The target is an ADP-ribosyl cyclase/cyclic ADP-ribose hydrolase-like protein (isoform X1) from the clam family Veneridae, and the sequence used may be just one domain of it. The site comprises its largely hydrophobic N-terminal helix and a neighbouring surface of aromatic and charged residues.

Target sequence: MVDMDSYYWKRLAVVAMVCFLYICTTESAPGTTLNINRIFLGRCLEYQELTKGTLIQPVKVNCTELWSVFAKAWIHKDPRSIVPSDFDEFFDTAKQTDLPKDKILLWSGTYGIAHEYSNQGRRYVTLEDSLIGYLVNGLTWCGMVCSKCDGINYVECPEFSDLPREANQAFWGGASRTFARTSSGMVRLMVSGTNENRQAYSKESYFGQFELPSLSSDVHLQVILVNFLDKIPLERCNTGSLVALQKDVESRGLSYSCTENPLDVLHLMCVSDPSATKCEIDRPTDVLSAPPSLPDVLSGRVRQRNELQDDFRVE

Starting design, a 66-residue minibinder: SYSEDIQALMRVLRYLIYLGKQDLKRRRARGEEETKATKDLREIVRLFKAMLEVLEPMFEKEPNRR

The predicted pose of the binder on its target:
Amino acid sequence: MVDMDSYYWKRLAVVAMVCFLYICTTESAPGTTLNINRIFLGRCLEYQELTKGTLIQPVKVNCTELWSVFAKAWIHKDPRSIVPSDFDEFFDTAKQTDLPKDKILLWSGTYGIAHEYSNQGRRYVTLEDSLIGYLVNGLTWCGMVCSKCDGINYVECPEFSDLPREANQAFWGGASRTFARTSSGMVRLMVSGTNENRQAYSKESYFGQFELPSLSSDVHLQVILVNFLDKIPLERCNTGSLVALQKDVESRGLSYSCTENPLDVLHLMCVSDPSATKCEIDRPTDVLSAPPSLPDVLSGRVRQRNELQDDFRVE
Amino acid sequence: SYSEDIQALMRVLRYLIYLGKQDLKRRRARGEEETKATKDLREIVRLFKAMLEVLEPMFEKEPNRR
Repeated sequence: MVDMDSYYWKRLAVVAMVCFLYICTTESAPGTTLNINRIFLGRCLEYQELTKGTLIQPVKVNCTELWSVFAKAWIHKDPRSIVPSDFDEFFDTAKQTDLPKDKILLWSGTYGIAHEYSNQGRRYVTLEDSLIGYLVNGLTWCGMVCSKCDGINYVECPEFSDLPREANQAFWGGASRTFARTSSGMVRLMVSGTNENRQAYSKESYFGQFELPSLSSDVHLQVILVNFLDKIPLERCNTGSLVALQKDVESRGLSYSCTENPLDVLHLMCVSDPSATKCEIDRPTDVLSAPPSLPDVLSGRVRQRNELQDDFRVE
Repeated sequence: SYSEDIQALMRVLRYLIYLGKQDLKRRRARGEEETKATKDLREIVRLFKAMLEVLEPMFEKEPNRR
């Protein structure tokens, strides 16, 4: 513990602003990710080791063949002409049909906290923890029609909003559908009730369009409503879009439950935002808190926005 | 990657906001709420929060969003 004077706070603000401006002026490459085939192959080989110690069973695939099937879907093609079926062979080749029962985590509008919660497949399994998602997550790709080139556009890919909806959603829509079809038992859906720009549930989300319709009728959908601690709750489990969600889930014959900020998710948020009132430990007197013992922080866990932790631990 | 960089900055900003809020709480307890240093810190915390609000949509626009 140290009270920082105004000088150190101002220096921290300047450094944060420089980093922020760097990120805001440095965009993702406008074209296909450089060396995408090498990255894909490296991820494919690495994945076979990364599943050790996770809920995911070892995968045996021919990584060169898998790249070929993936690349065939888009290389030498106009990105506006891509359709979902272009990726069918890739999805069939890469899909994992032995994902663990009761451990699938779907998410909508909660990317960051969902992936902290899944803990890279150690606690739950997201699409991005599966082979399909792991191979391409965070990559950009688009093809071009040309006779004397490799068929890859490294210069400029269309913005998602500039593509026909079918082309825009071809890969991740198909991946989402494939992942949901292989899910079984209790399936969790993490959504947020504190986003002013987005409902927790939308029929137009990838969950609404591709995952919900693809879940088998014996699934129990357990909704985890994340209401971030530094934001005003706009929805509860029995209000707003969650009412529509329950209706849509039950109309498909699925069983449904919803919990706002279940304890394990609350603890995860508290590690990131320990000063929130809901994270204060119960005390009989109003005295200064003792310094916390080395709580588990950044190096062992990923933090989410809207949460602060009590301190940083030393590695 | 660009997505990892955004996530890392957001994580740092959340921590700095926490430290700032705790420092403001200590300054309030010492009766220093109206000092220039405390007012400056309050504005710095607001700045960090504003940065997070800009970064959240940028992070959600990555191709792996659902």

The binder's two helices lay against the target's N-terminal helix, while its short C-terminal tail reached the neighbouring surface. Every structure and every effect on binding described here was computed, not measured. Each candidate was made from the running best, initially the starting design, and compared with it.

## Candidate 1: L41S and F48A

Swapping in L41S and F48A, both in helix 2, gave a poorer predicted binder. Binder Leu41 had rested against target Trp9, and Phe48 had covered target Trp9, Ala13 and Ala16. With both shortened, the binder could not be placed reliably. Lost hydrophobic contact was the likely cause, though neither swap was tested alone.

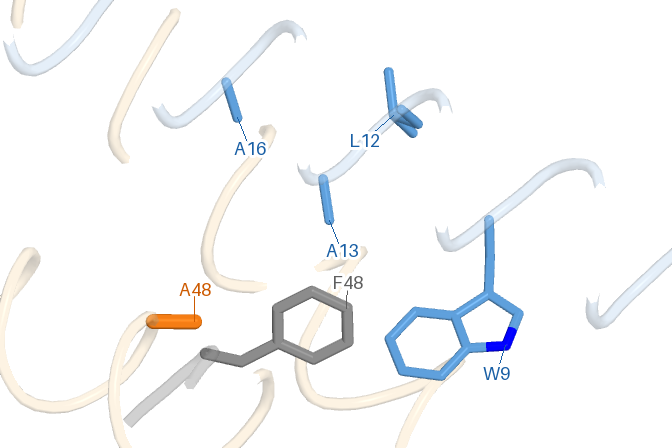
F48A with the old side chain in gray, the new one in orange, and target Trp9, Leu12, Ala13 and Ala16 in blue. Here and below, any dashes link polar atoms that lie close in one sampled model; some don't hold up in repeat predictions, and the text doesn't count them.

## Candidate 2: G20M and L41F

G20M in helix 1 and L41F in helix 2 came out behind in the prediction. Binder Gly20 had only grazed target Trp9, the ring that Leu41 also met. No dependable pose emerged, so crowding from two larger side chains around that ring was only a plausible explanation.

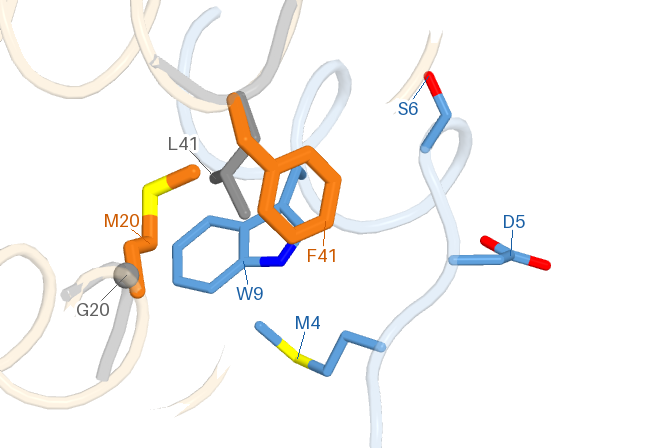
G20M and L41F, laid onto the earlier pose, beside target Met4, Asp5, Ser6 and Trp9.

## Candidate 3: Y2H and P63N

With Y2H at the start of helix 1 and P63N at the end of helix 2, the design ranked better and became the running best. Tyr2 had hydrogen-bonded to the backbone of target Ile23 and contacted Ile23, Glu27 and Ser28; His2 kept only the Ile23 packing. Pro63 had met target Phe160 and Trp172, whereas Asn63 lay against Tyr111.

The pose also shifted. Binder Arg11 gained a salt bridge to target Glu116 and binder Arg14 reached target Asp273, while binder Asn64 left target Trp172. The benefit may have come from this repositioning as a whole.

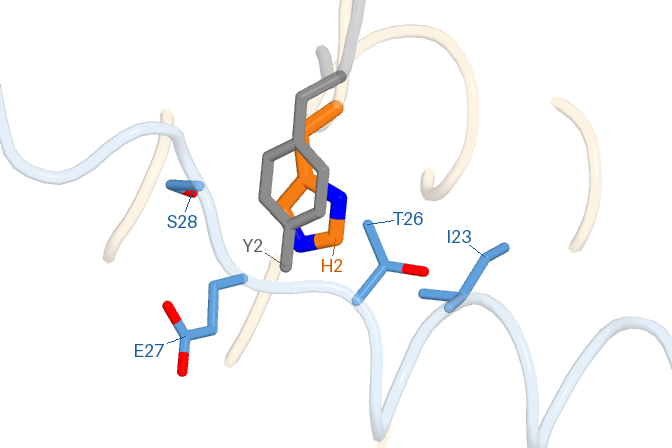
Y2H with target Ile23, Thr26, Glu27 and Ser28.

## Candidate 4: D5N and R11K

The helix 1 swaps D5N and R11K were predicted to be neutral and were not kept. Asn5 contacted target Ile23 just as Asp5 had. Lys11 hardly reached target Glu116, giving up arginine's salt bridge, and the bridge from binder Glu56 to target Lys231 also disappeared. Neither ion pair seemed essential.

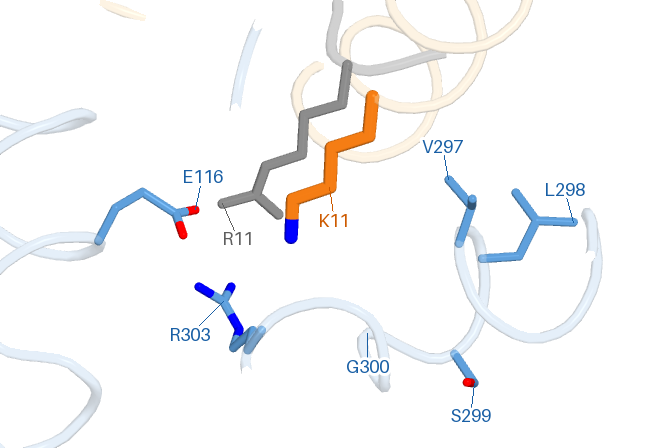
R11K with target Glu116, Val297, Leu298 and Arg303.

## Candidate 5: E33D and N64D

E33D in the connecting loop and N64D in the tail came out ahead in the prediction, and both were carried forward. Position 33 had no stable target contact before or after. Asn64 had only brushed target Trp107 and Arg198, but the negative Asp64 formed a salt bridge with Arg198, making it the likelier contributor. Binder Tyr15 also picked up target Ser293.

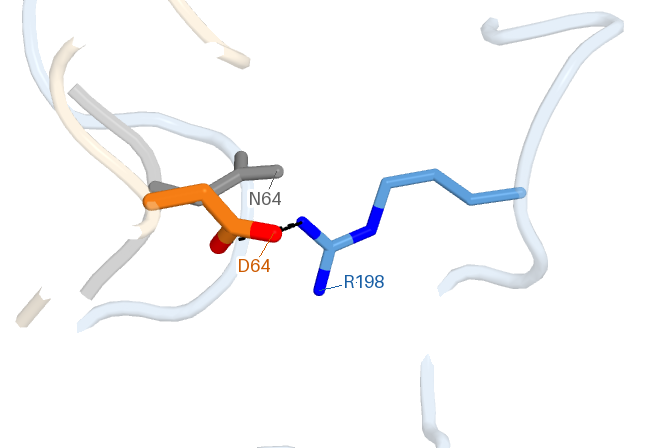
N64D with target Arg198.

## Candidate 6: F59Y and N63H

F59Y and N63H, late in helix 2, left the ranking about level, so the running best stayed. Both positions still contacted target Tyr111, although Tyr59 lacked phenylalanine's contact with target Gly112. Binder Arg65 gained packing against target Phe160. The Tyr111 surface appeared to accept these side chains without rewarding them.

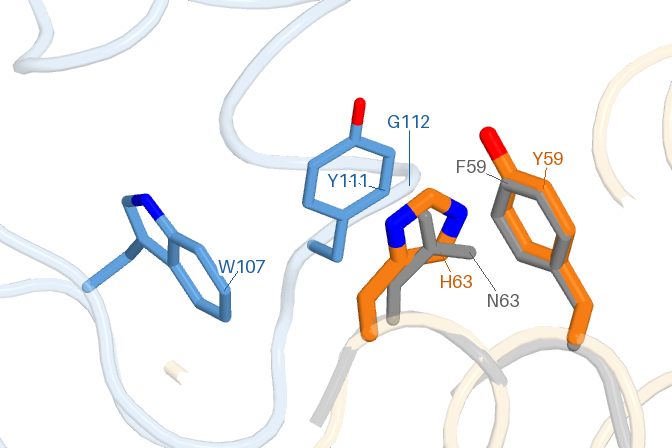
F59Y and N63H with target Trp107, Tyr111 and Gly112.

## Candidate 7: R11P and L55E

Combining R11P in helix 1 with L55E in helix 2 produced a far poorer predicted binder, with no trustworthy pose. By this stage Arg11 lay against target Val297 and Leu298, hydrogen-bonding to the latter's backbone, and Leu55 sat against target Phe20. Either swap could have been responsible: proline tends to break a helix, and glutamate would put a charge into a hydrophobic contact.

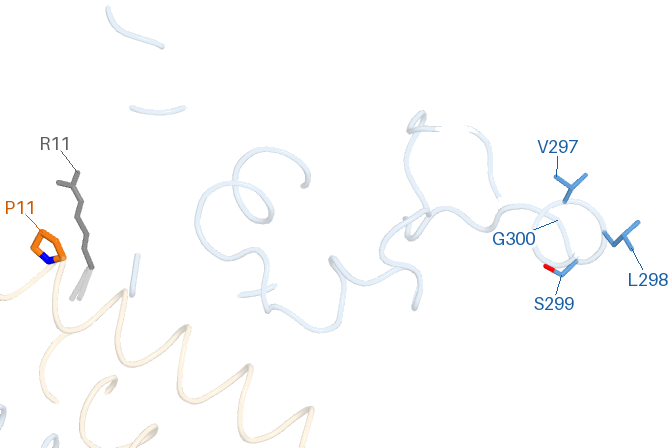
R11P with target Val297, Leu298, Ser299 and Gly300.

## Candidate 8: F59W and R65A

F59W in helix 2 together with R65A in the tail was expected to hurt. Trp59 preserved the contacts with target Tyr111 and Gly112. Arg65, despite sitting near the like-charged target Arg165, had made backbone hydrogen bonds to target Asn168 and Tyr206; Ala65 merely skimmed Phe160. Binder Asp40 also stopped packing against target Lys10. A looser tail may have explained the drop.

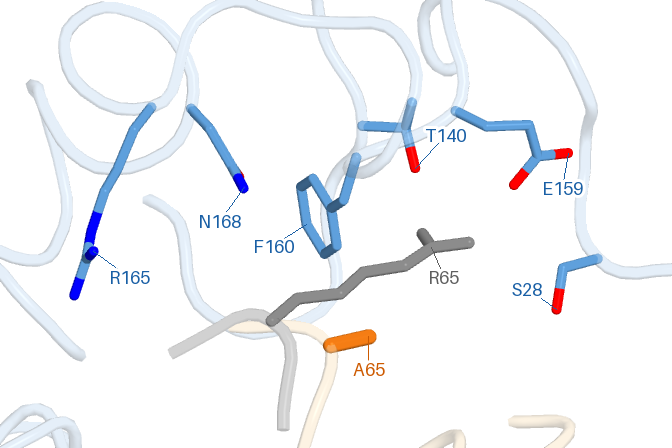
R65A with target Phe160, Arg165 and Asn168.

## Candidate 9: L55W and R66W

The design carrying L55W in helix 2 and R66W at the C-terminus ranked far worse. Leu55 had contacted target Phe20, while Arg66 had lain against target Trp107 and Trp172 and paired with Glu128. Tryptophan could not supply that charge and may have been too bulky at either spot, but the pose was too uncertain to tell.

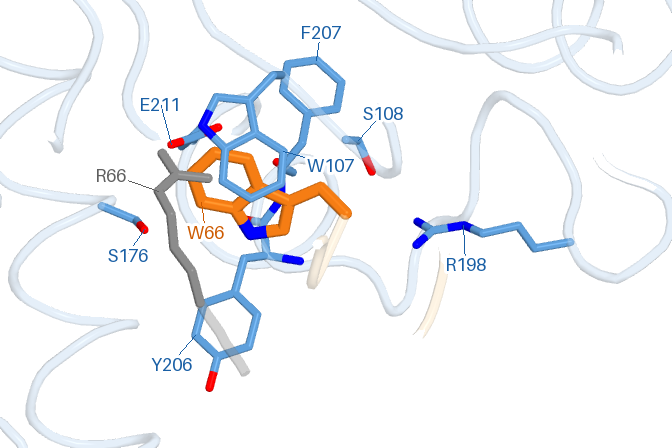
R66W, laid onto the earlier pose, among target Trp107, Arg198, Tyr206 and Glu211.

## Candidate 10: M58Q and R66V

M58Q in helix 2 and R66V in the tail were predicted to be beneficial, and the pair entered the running best. Locally, both gave up contacts. Gln58 lost methionine's packing against target Cys24, and Val66 left target Trp107, Trp172 and Glu128 for faint contact with Glu204 and Tyr206.

However, binder Arg65 took over the salt bridge to target Glu128. Binder His2 traded its packing for hydrogen bonds to the backbone of target Ile23 and Thr26, while binder Glu62 lost one to target Ser28. A smaller last residue may have let Arg65 settle into a better position.

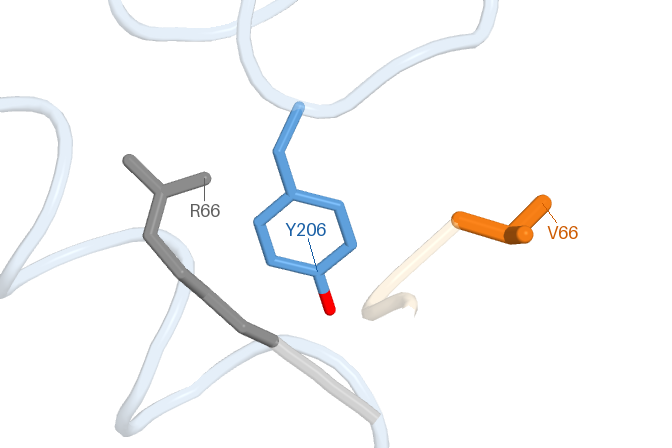
R66V beside target Tyr206, with the old binder laid onto the new pose.

## Candidate 11: D5G and R65N

D5G in helix 1 and R65N in the tail came out far behind in the prediction, and the binder had no convincing placement. Asp5 had touched target Ile23. Arg65 had paired with target Glu128, hydrogen-bonded to Asn137 and lain against Trp172 and Tyr206. Asparagine lacks that reach and charge, and glycine may also have weakened the helix.

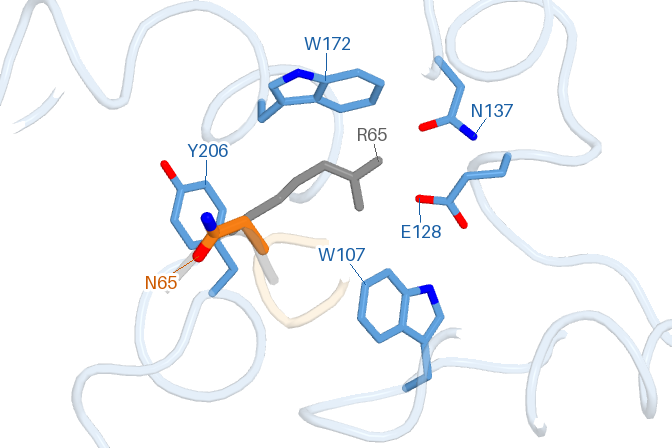
R65N, laid onto the earlier pose, with target Glu128, Asn137, Trp172 and Tyr206.

## Candidate 12: R65Y

On its own, the tail swap R65Y was predicted to be strongly deleterious. Tyr65 held none of arginine's contacts and found no stable replacements. As the pose moved, binder His2 fell back from hydrogen bonding to packing against target Ile23, and binder Tyr18 lost target Pro274. This suggested that the pocket, an acid beside aromatic rings, needed a long, positive side chain.

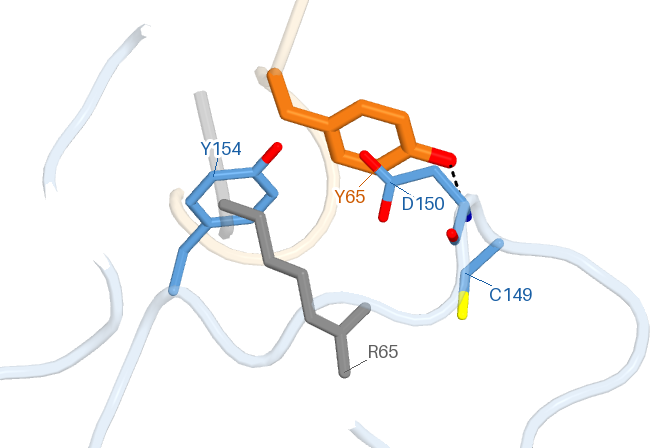
R65Y with target Cys149, Asp150 and Tyr154, the old binder laid onto the new pose.

## Candidate 13: I17K

I17K in helix 1 made a better predicted binder and was kept. Ile17 had scarcely reached target Ser275. The longer Lys17 hydrogen-bonded to it and formed a salt bridge with target Asp273. Matching this polar loop apparently outweighed a lost contact between binder Phe48 and target Ala16.

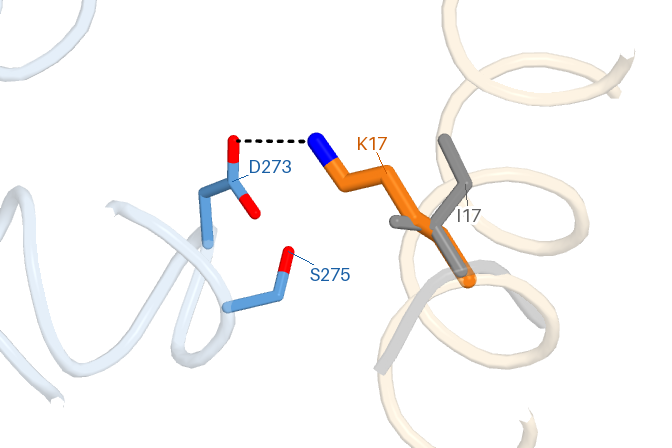
I17K with target Asp273 and Ser275.

## Candidate 14: H2R and V66R

H2R and V66R, at opposite ends of the binder, ranked worse. Arg2 kept the hydrogen bond to the backbone of target Ile23 but left Thr26 for Ser28. Arg66 contacted target Trp107, Leu127 and Tyr206 and paired with Glu128 and Glu211, and binder Glu56 regained its bridge to target Lys231. With so much gained, the contacts did not readily explain the result.

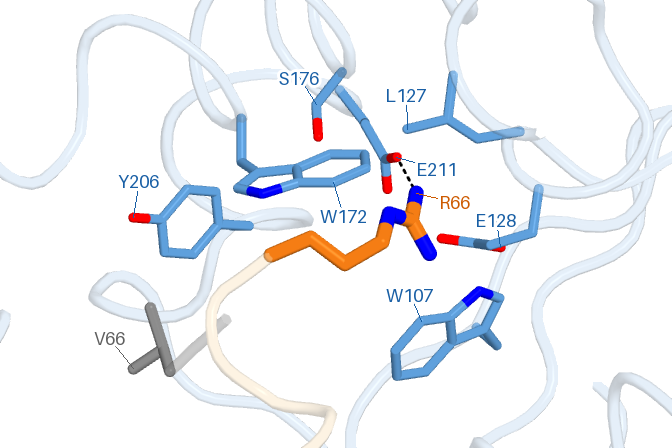
V66R with target Trp107, Leu127, Glu128, Tyr206 and Glu211, the old binder laid onto the new pose.

## Candidate 15: N63I

N63I, at the end of helix 2, was expected to hurt badly. Asn63 had rested against target Tyr111, and the variant yielded no reliable pose. That contact alone did not account for so large an effect. Since proline and histidine had both been accommodated here, the β-branched isoleucine may have disturbed the turn into the tail.

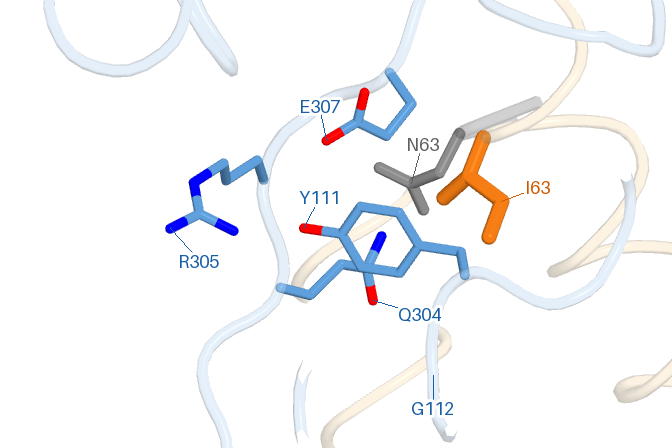
N63I with target Tyr111, Gly112, Gln304, Arg305 and Glu307.

## The overall best

Candidate 13 was the best design, carrying Y2H, I17K, E33D, M58Q, P63N, N64D and R66V. It ranked far better than the start, and its interface was predicted with confidence.

Final sequence: SHSEDIQALMRVLRYLKYLGKQDLKRRRARGEDETKATKDLREIVRLFKAMLEVLEPQFEKENDRV

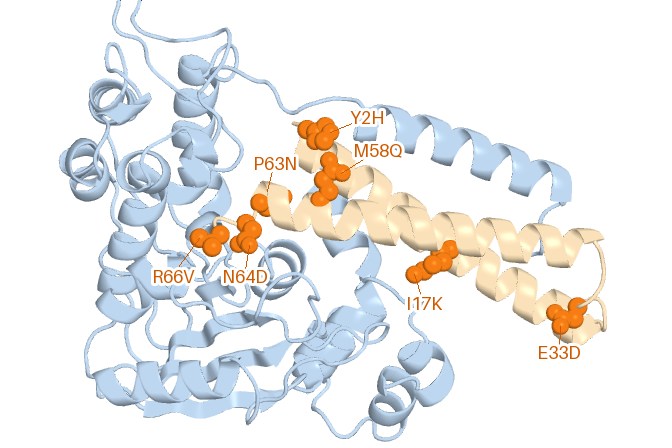
The final complex, with the target in pale blue, the binder in pale orange and side chains that differ from the start as orange spheres.

## What this target wants

The predictions favored a hydrophobic face along the target's N-terminal helix, with binder Leu9, Leu19, Leu41, Ile44, Leu47, Phe48, Met51, Val54 and Leu55 covering the stretch from target Trp9 to Ile23. Candidates that shrank, enlarged or charged this face at positions 41, 48 or 55 all fell behind, though each carried two swaps.

Around that face, they favored well-placed polar groups. The clearest cases were binder Arg65 against target Glu128, Trp172 and Tyr206, and binder Lys17 against target Asp273 and Ser275. Paired swaps also supported an acid at binder position 64 for target Arg198, histidine at 2, asparagine at 63 and a small residue such as valine at 66.

The predictions argued against replacing Arg65 or putting isoleucine at 63, and less directly against proline or glycine early in helix 1. Extra salt bridges did not by themselves guarantee a better predicted binder.